The target is a bacterial homing endonuclease LAGLIDADG domain-containing protein.

Target sequence: MTLGSFVRKRKYLFWSTKNYDGLSKEAVVEGILNYGDMNDVRELISLLGIQVVAKIFHEQTNRPRINYRPEVKNYFQLYFQKYA

Starting nanobody, numbered sequentially: EVQLVESGGGLVQPGGSLTLSCAASGFTSGLKPAAWYRQAPGKKRELVAGINDDGDAGYMDSVKGRFTISRDNAKNSVYLQMNSLRAEDTAVYYCATPYDPSSSSSSGYDNLLWGQGTLVTVSS

The predicted pose of the binder on its target:
Amino acid sequence: MTLGSFVRKRKYLFWSTKNYDGLSKEAVVEGILNYGDMNDVRELISLLGIQVVAKIFHEQTNRPRINYRPEVKNYFQLYFQKYA
Amino acid sequence: EVQLVESGGGLVQPGGSLTLSCAASGFTSGLKPAAWYRQAPGKKRELVAGINDDGDAGYMDSVKGRFTISRDNAKNSVYLQMNSLRAEDTAVYYCATPYDPSSSSSSGYDNLLWGQGTLVTVSS
């Protein structure tokens, strides 16, 4: 499964783009962790690996401006601390 | 200044239908792209449906076949047709569009312009 095909199965989560194959791993991680369900998260982790997803998440949340909802940020900080 | 105004919410019985509208002011090009979110009491806001710049629409699994998102560029408006409504569809519905569409994460938490919401209650 390619990243683009993963995205196309979940187009509603990526409604702001017309180029699904052009989305970066970083954009896909942000969208899935914010608005995906836990099955979407598990499939993303299966596709990219938990270390890659965790690294991207930590870089995205280690900024002055963060594009994660506060409760989502808190949840995945604990999640990756436990499992990554 | 850009503002989004949702309308069309109300009380309906299970199996009923509603059409939600979202009108944008201050845009000349309309709502491109746009999405509908909903938030039930005590729950997280969830993405329901989206329509991209090309008009390609997508839906969360629980609403597929029941809800249809559409856009009228001449009226700077986006609509959500909701059919076969269920009690679990009860929520405040919000429309959203990217405030800065040049952002690499235009659907990110800080990049969305939101309306005030319109309440949909599905109850017998």

All structures and binding effects described here are computed, not measured.

## Design 1

D56I with G58Q is predicted to weaken binding greatly relative to the starting nanobody, which remains the parent sequence, the best so far. In the binder's CDR2 loop, D56 forms a salt bridge with target K11 and a hydrogen bond with target Y20. Isoleucine can do neither, and Q58 may crowd target Y12, but no reliable pose emerges to check either explanation.

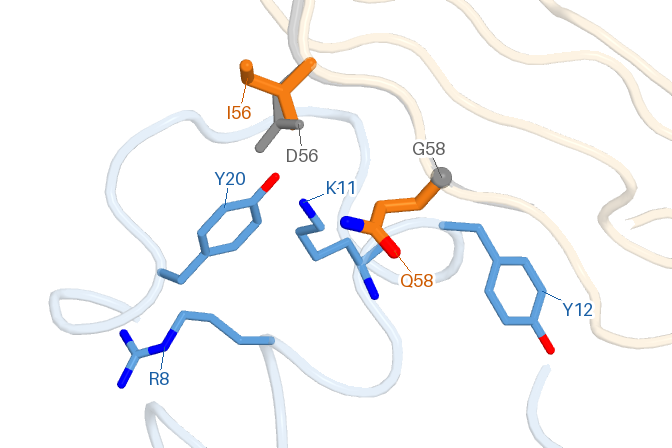
D56I and G58Q overlaid on the parent pose near target K11, Y12 and Y20, with old side chains gray, new ones orange and target residues blue. These views use one predicted model apiece and draw its polar contacts as dashes; only those that persist from model to model count as bonds in the text.

## Design 2

Versus the parent sequence, the P33G and G108S variant is probably a much weaker binder. P33 in CDR1 rests against target W15 and S16, while G108 in CDR3 grazes target E30 and N67. The variant cannot be placed confidently; exchanging rigid proline for flexible glycine may cost both packing and loop shape.

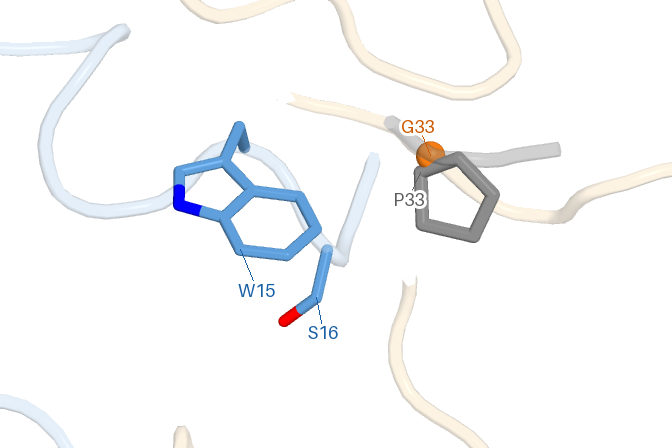
P33G beside target W15 and S16.

## Design 3

The mutation evaluated is Y109E, and the result is a tighter predicted binder. Y109 in CDR3 lies against target N67, Y68 and R69, with a backbone hydrogen bond to N67. Glutamate instead hydrogen-bonds to target Y35. Framework R45 also gains a bond to that tyrosine, and binder Y37 packs against target W15, suggesting a closer overall fit. This becomes the parent sequence.

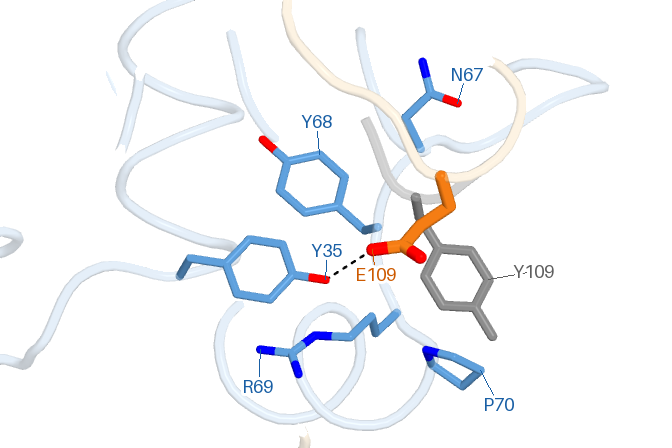
Y109E with target Y35, N67, Y68 and R69.

## Design 4

Given A34V and E109Y, the model expects greatly diminished binding. Restoring tyrosine removes the glutamate that bonds to target Y35. Yet the starting nanobody has a pose with Y109 and this variant has no dependable one, so valine may also disturb CDR1, where A34 skims target W15.

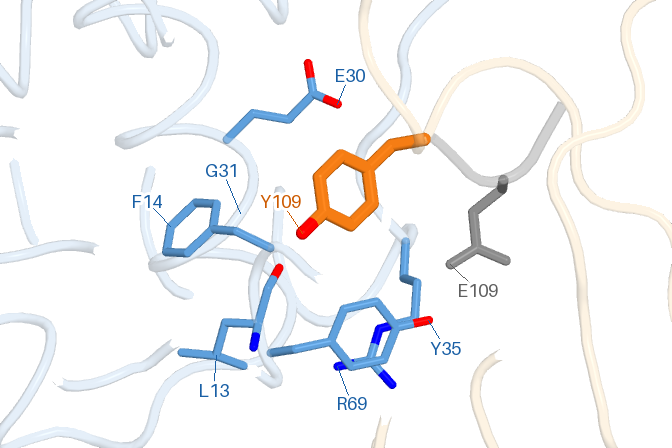
E109Y overlaid on the parent pose near target Y35 and R69.

## Design 5

The binder with D54M and G108Y is expected to bind less avidly than the parent sequence. M54 still touches target K18, and Y108 adds packing against target E30 and N67. Elsewhere, however, R45 loses its bond to target Y35, D56 loses packing against target K11, and K44 leaves target E71 for the like-charged R69. These costs may outweigh the added contact.

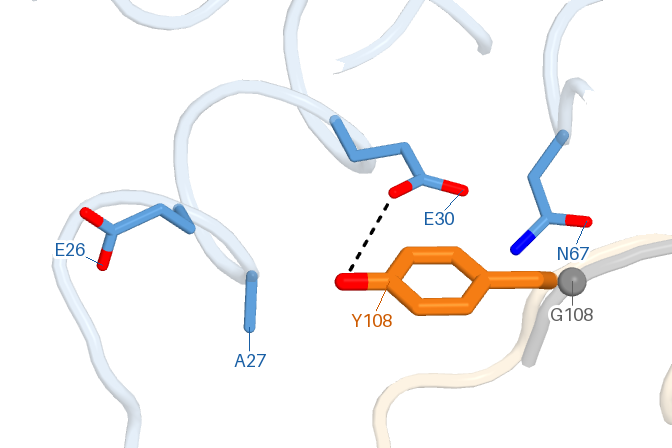
G108Y beside target E30 and N67.

## Design 6

S103F with D110G is predicted to weaken binding. S103 only brushes target S16, whereas D110 forms a salt bridge with target R65. Losing that charge pair is a plausible cause, although the variant's pose is uncertain and phenylalanine may contribute.

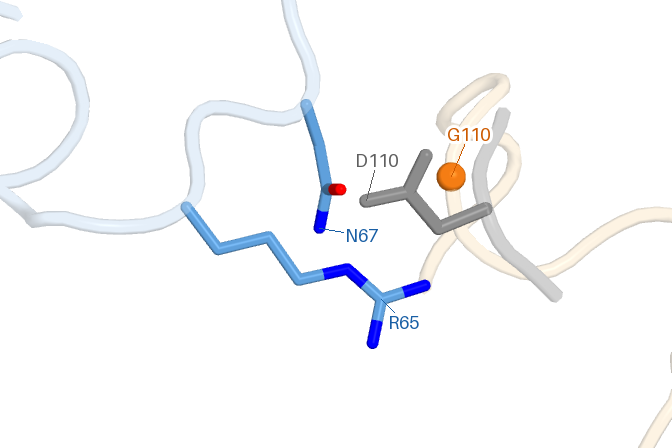
D110G near target R65 and N67.

## Design 7

Compared with the parent sequence, A35Q probably gives a far weaker binder. The methyl group of binder A35 sits against target W15. No trustworthy pose results with glutamine, whose longer, polar side chain likely fits poorly beside the tryptophan ring.

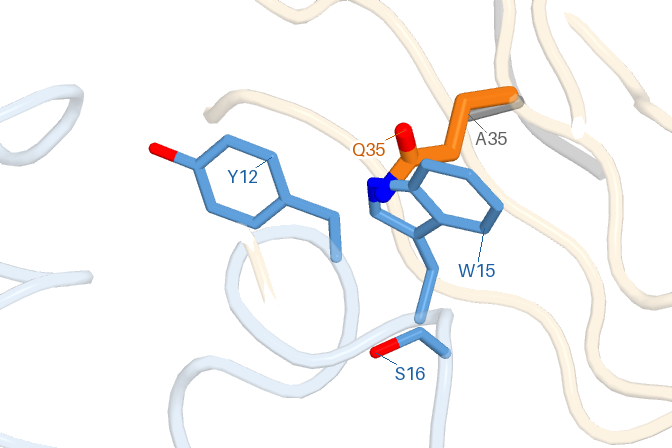
A35Q overlaid on the parent pose near target Y12, W15 and S16.

## Design 8

Here Y99K and S105Q are evaluated, and the modelled binder is tighter than the parent sequence. Position 99 makes no lasting target contact with either side chain, while position 105 shifts its light touch from target S16 to S24 and A27. K44 loses its packing against target E71, and R45 its bond to target Y35. The contacts do not explain the gain. Both mutations carry forward.

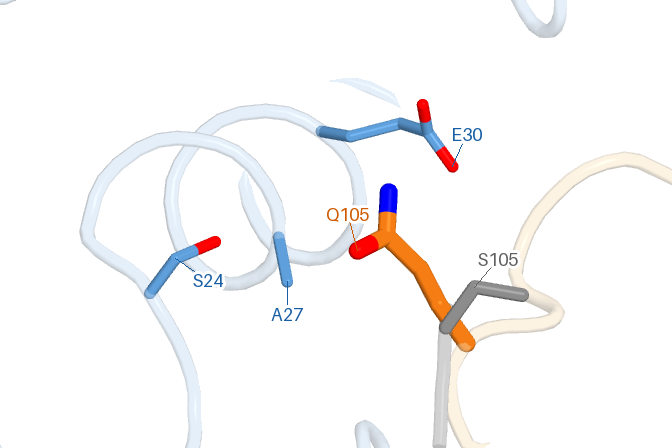
S105Q near target S24, A27 and E30.

## Design 9

With P33G and S107T, the model expects sharply reduced binding. G33 retains only a trace of proline's contact with target W15. T107 trades serine's hydrogen bond to target E30 for packing against that tryptophan, and the G108 backbone bonds to E30 instead. D56 also loses its bond to target Y20. The parallel with design 2 casts suspicion on P33G.

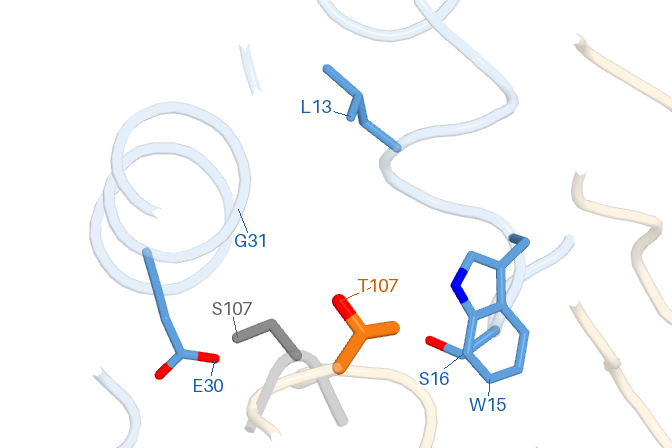
S107T with target W15, S16 and E30.

## Design 10

A binder carrying P33S, D53E, S107T and G108S is expected to bind less avidly than the parent sequence. E53 keeps the salt bridge to target K18 and adds packing, T107 again exchanges target E30 for W15, and S108 hydrogen-bonds to target N67. S33 contacts target W15 but no longer S16. The new contacts may not repay the loss of proline's rigidity or glycine's backbone freedom.

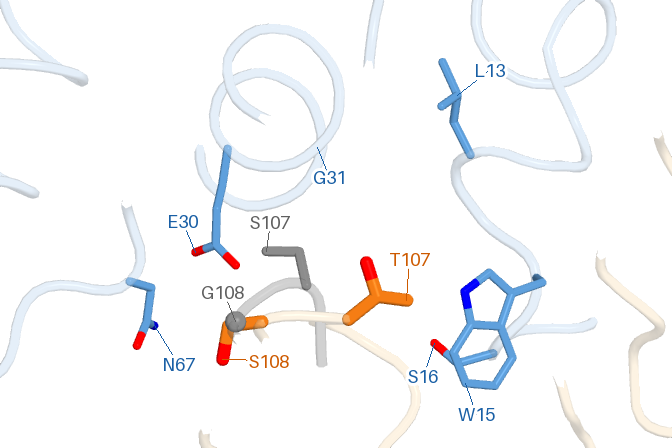
S107T and G108S near target W15, E30 and N67.

## Design 11

A96G with N111G is predicted to weaken binding severely. A96 makes only glancing contact with target W15, as does N111 with target N67, so lost contacts explain little. The extra glycines may loosen CDR3, consistent with the absence of a reliable pose.

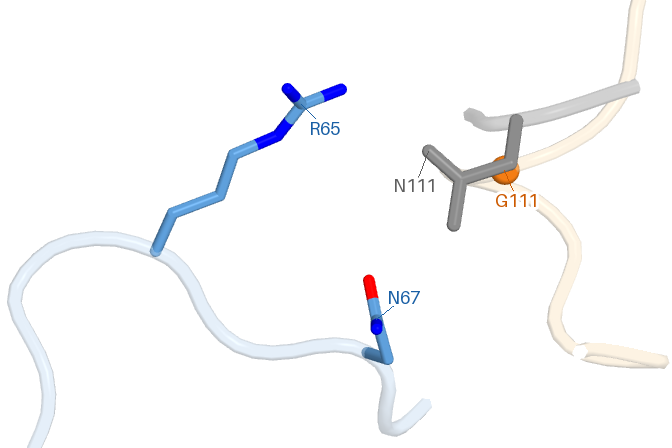
N111G near target R65 and N67.

## Design 12

Against the parent sequence, the D54E, Q105W, E109F and D110V variant is probably much weaker. E54 still meets target K18, W105 finds no steady partner, and V110 packs against target N67. F109 keeps the packing against target Y35 and R69 but cannot hydrogen-bond to the tyrosine, and D56 loses its salt bridge to target K11. Hydrophobic contact seems a poor substitute for these polar interactions.

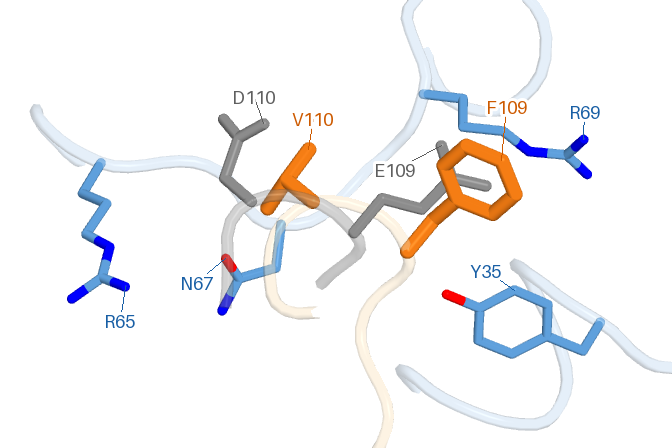
E109F and D110V with target Y35, R65, N67 and R69.

## Design 13

The mutation under evaluation is G50K, and the predicted binder is far looser than the parent sequence. G50 in CDR2 lies at the edge of contact with target Y12 and W15. Lysine yields no convincing pose, probably because a long, charged side chain has no room beside these rings.

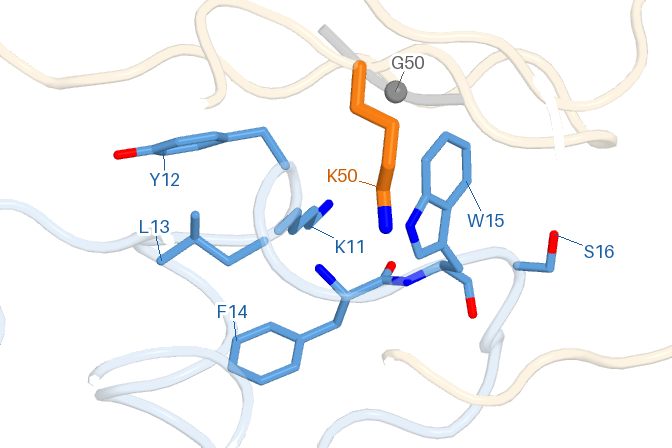
G50K near target K11, Y12 and W15.

## Design 14

Given P33N, G58A, Q105T and N111L, the model expects much poorer binding. The mutations remove proline's packing against target W15 and S16, while the other replaced residues touch the target only lightly. P33N is a natural suspect, but the pose is unresolved and the effects cannot be separated.

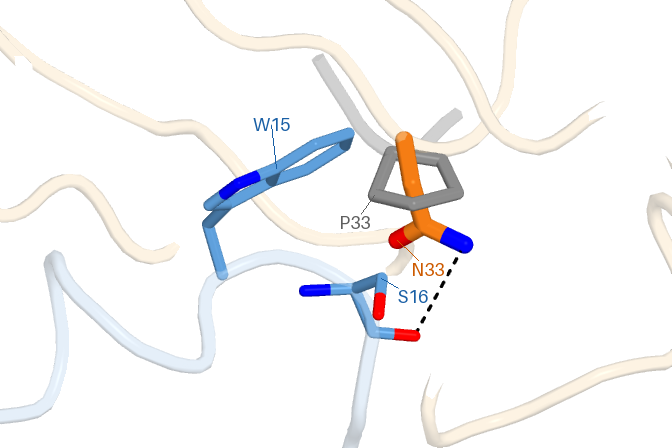
P33N beside target W15 and S16.

## Design 15

With Q105T, S107T, G108S and N111G, the binder is expected to hold the target less avidly than the parent sequence does. S108 gains packing against target N67, which G111 no longer reaches, and T105 merely grazes target S16. T107 gives up the bond to target E30 without settling firmly against target W15, a possibly unfavorable exchange.

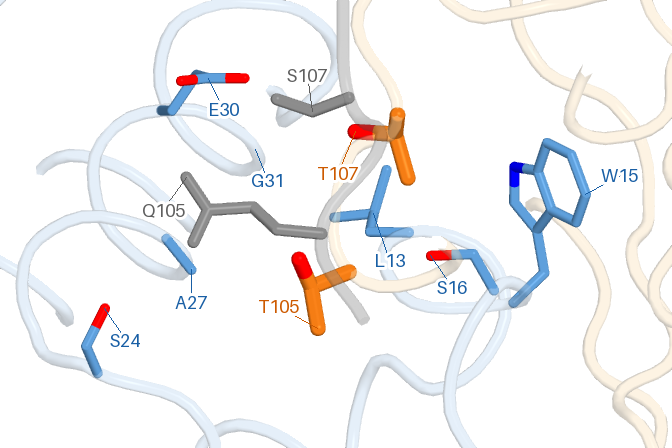
S107T and Q105T near target W15, S16, S24 and E30.

## Design 16

D53E, S103W, S107T and N111L together are predicted to strengthen binding. E53 adds packing to its salt bridge with target K18, and T107 leaves target E30 to rest against W15. W103 and L111 only brush target S16 and R65, respectively. New hydrogen bonds join the S104 backbone to target S16 and Q105 to the backbone of target S24, suggesting that CDR3 resettles. These gains may offset lost packing between N52 and target K18, and between E109 and target Y35. All four mutations are kept, though none can be credited alone.

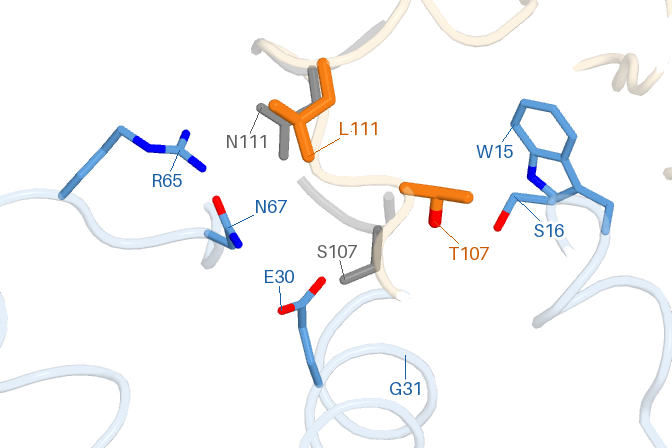
S107T and N111L with target W15, E30, R65 and N67.

## What the predictions favor

The best design combines D53E, Y99K, S103W, S105Q, S107T, Y109E and N111L. It has a confidently modelled interface and is predicted to bind far better than the starting nanobody.

Final sequence: EVQLVESGGGLVQPGGSLTLSCAASGFTSGLKPAAWYRQAPGKKRELVAGINEDGDAGYMDSVKGRFTISRDNAKNSVYLQMNSLRAEDTAVYYCATPKDPSWSQSTGEDLLLWGQGTLVTVSS

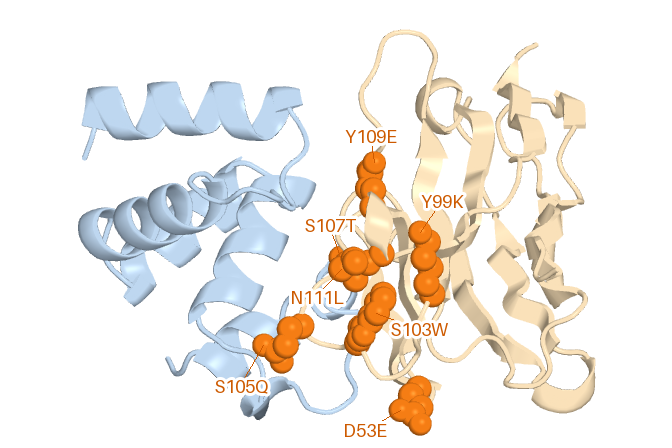
The final complex, with the target pale blue, the binder pale orange and the mutated side chains as orange spheres.

The predictions favor a snug seat for target W15, built from binder P33, A35, Y37, L47, P98, T107 and L112. Proline at 33 and small residues at 34, 35 and 50 appear preferable, with the clearest evidence against long, polar side chains at 35 and 50. Threonine at 107 seems to depend on context, since it also appears in several losing designs.

Around this seat, the predictions favor matched polar partners: D56 for target K11 and Y20, an acidic residue at 53 for target K18, glutamine at 105 for target S24, and glutamate at 109 for target Y35. Only Y109E shows its benefit in isolation. The combined mutations also argue, less directly, against replacing G108 or D110, adding glycines to CDR3, or trading hydrogen bonds and salt bridges for hydrophobic bulk.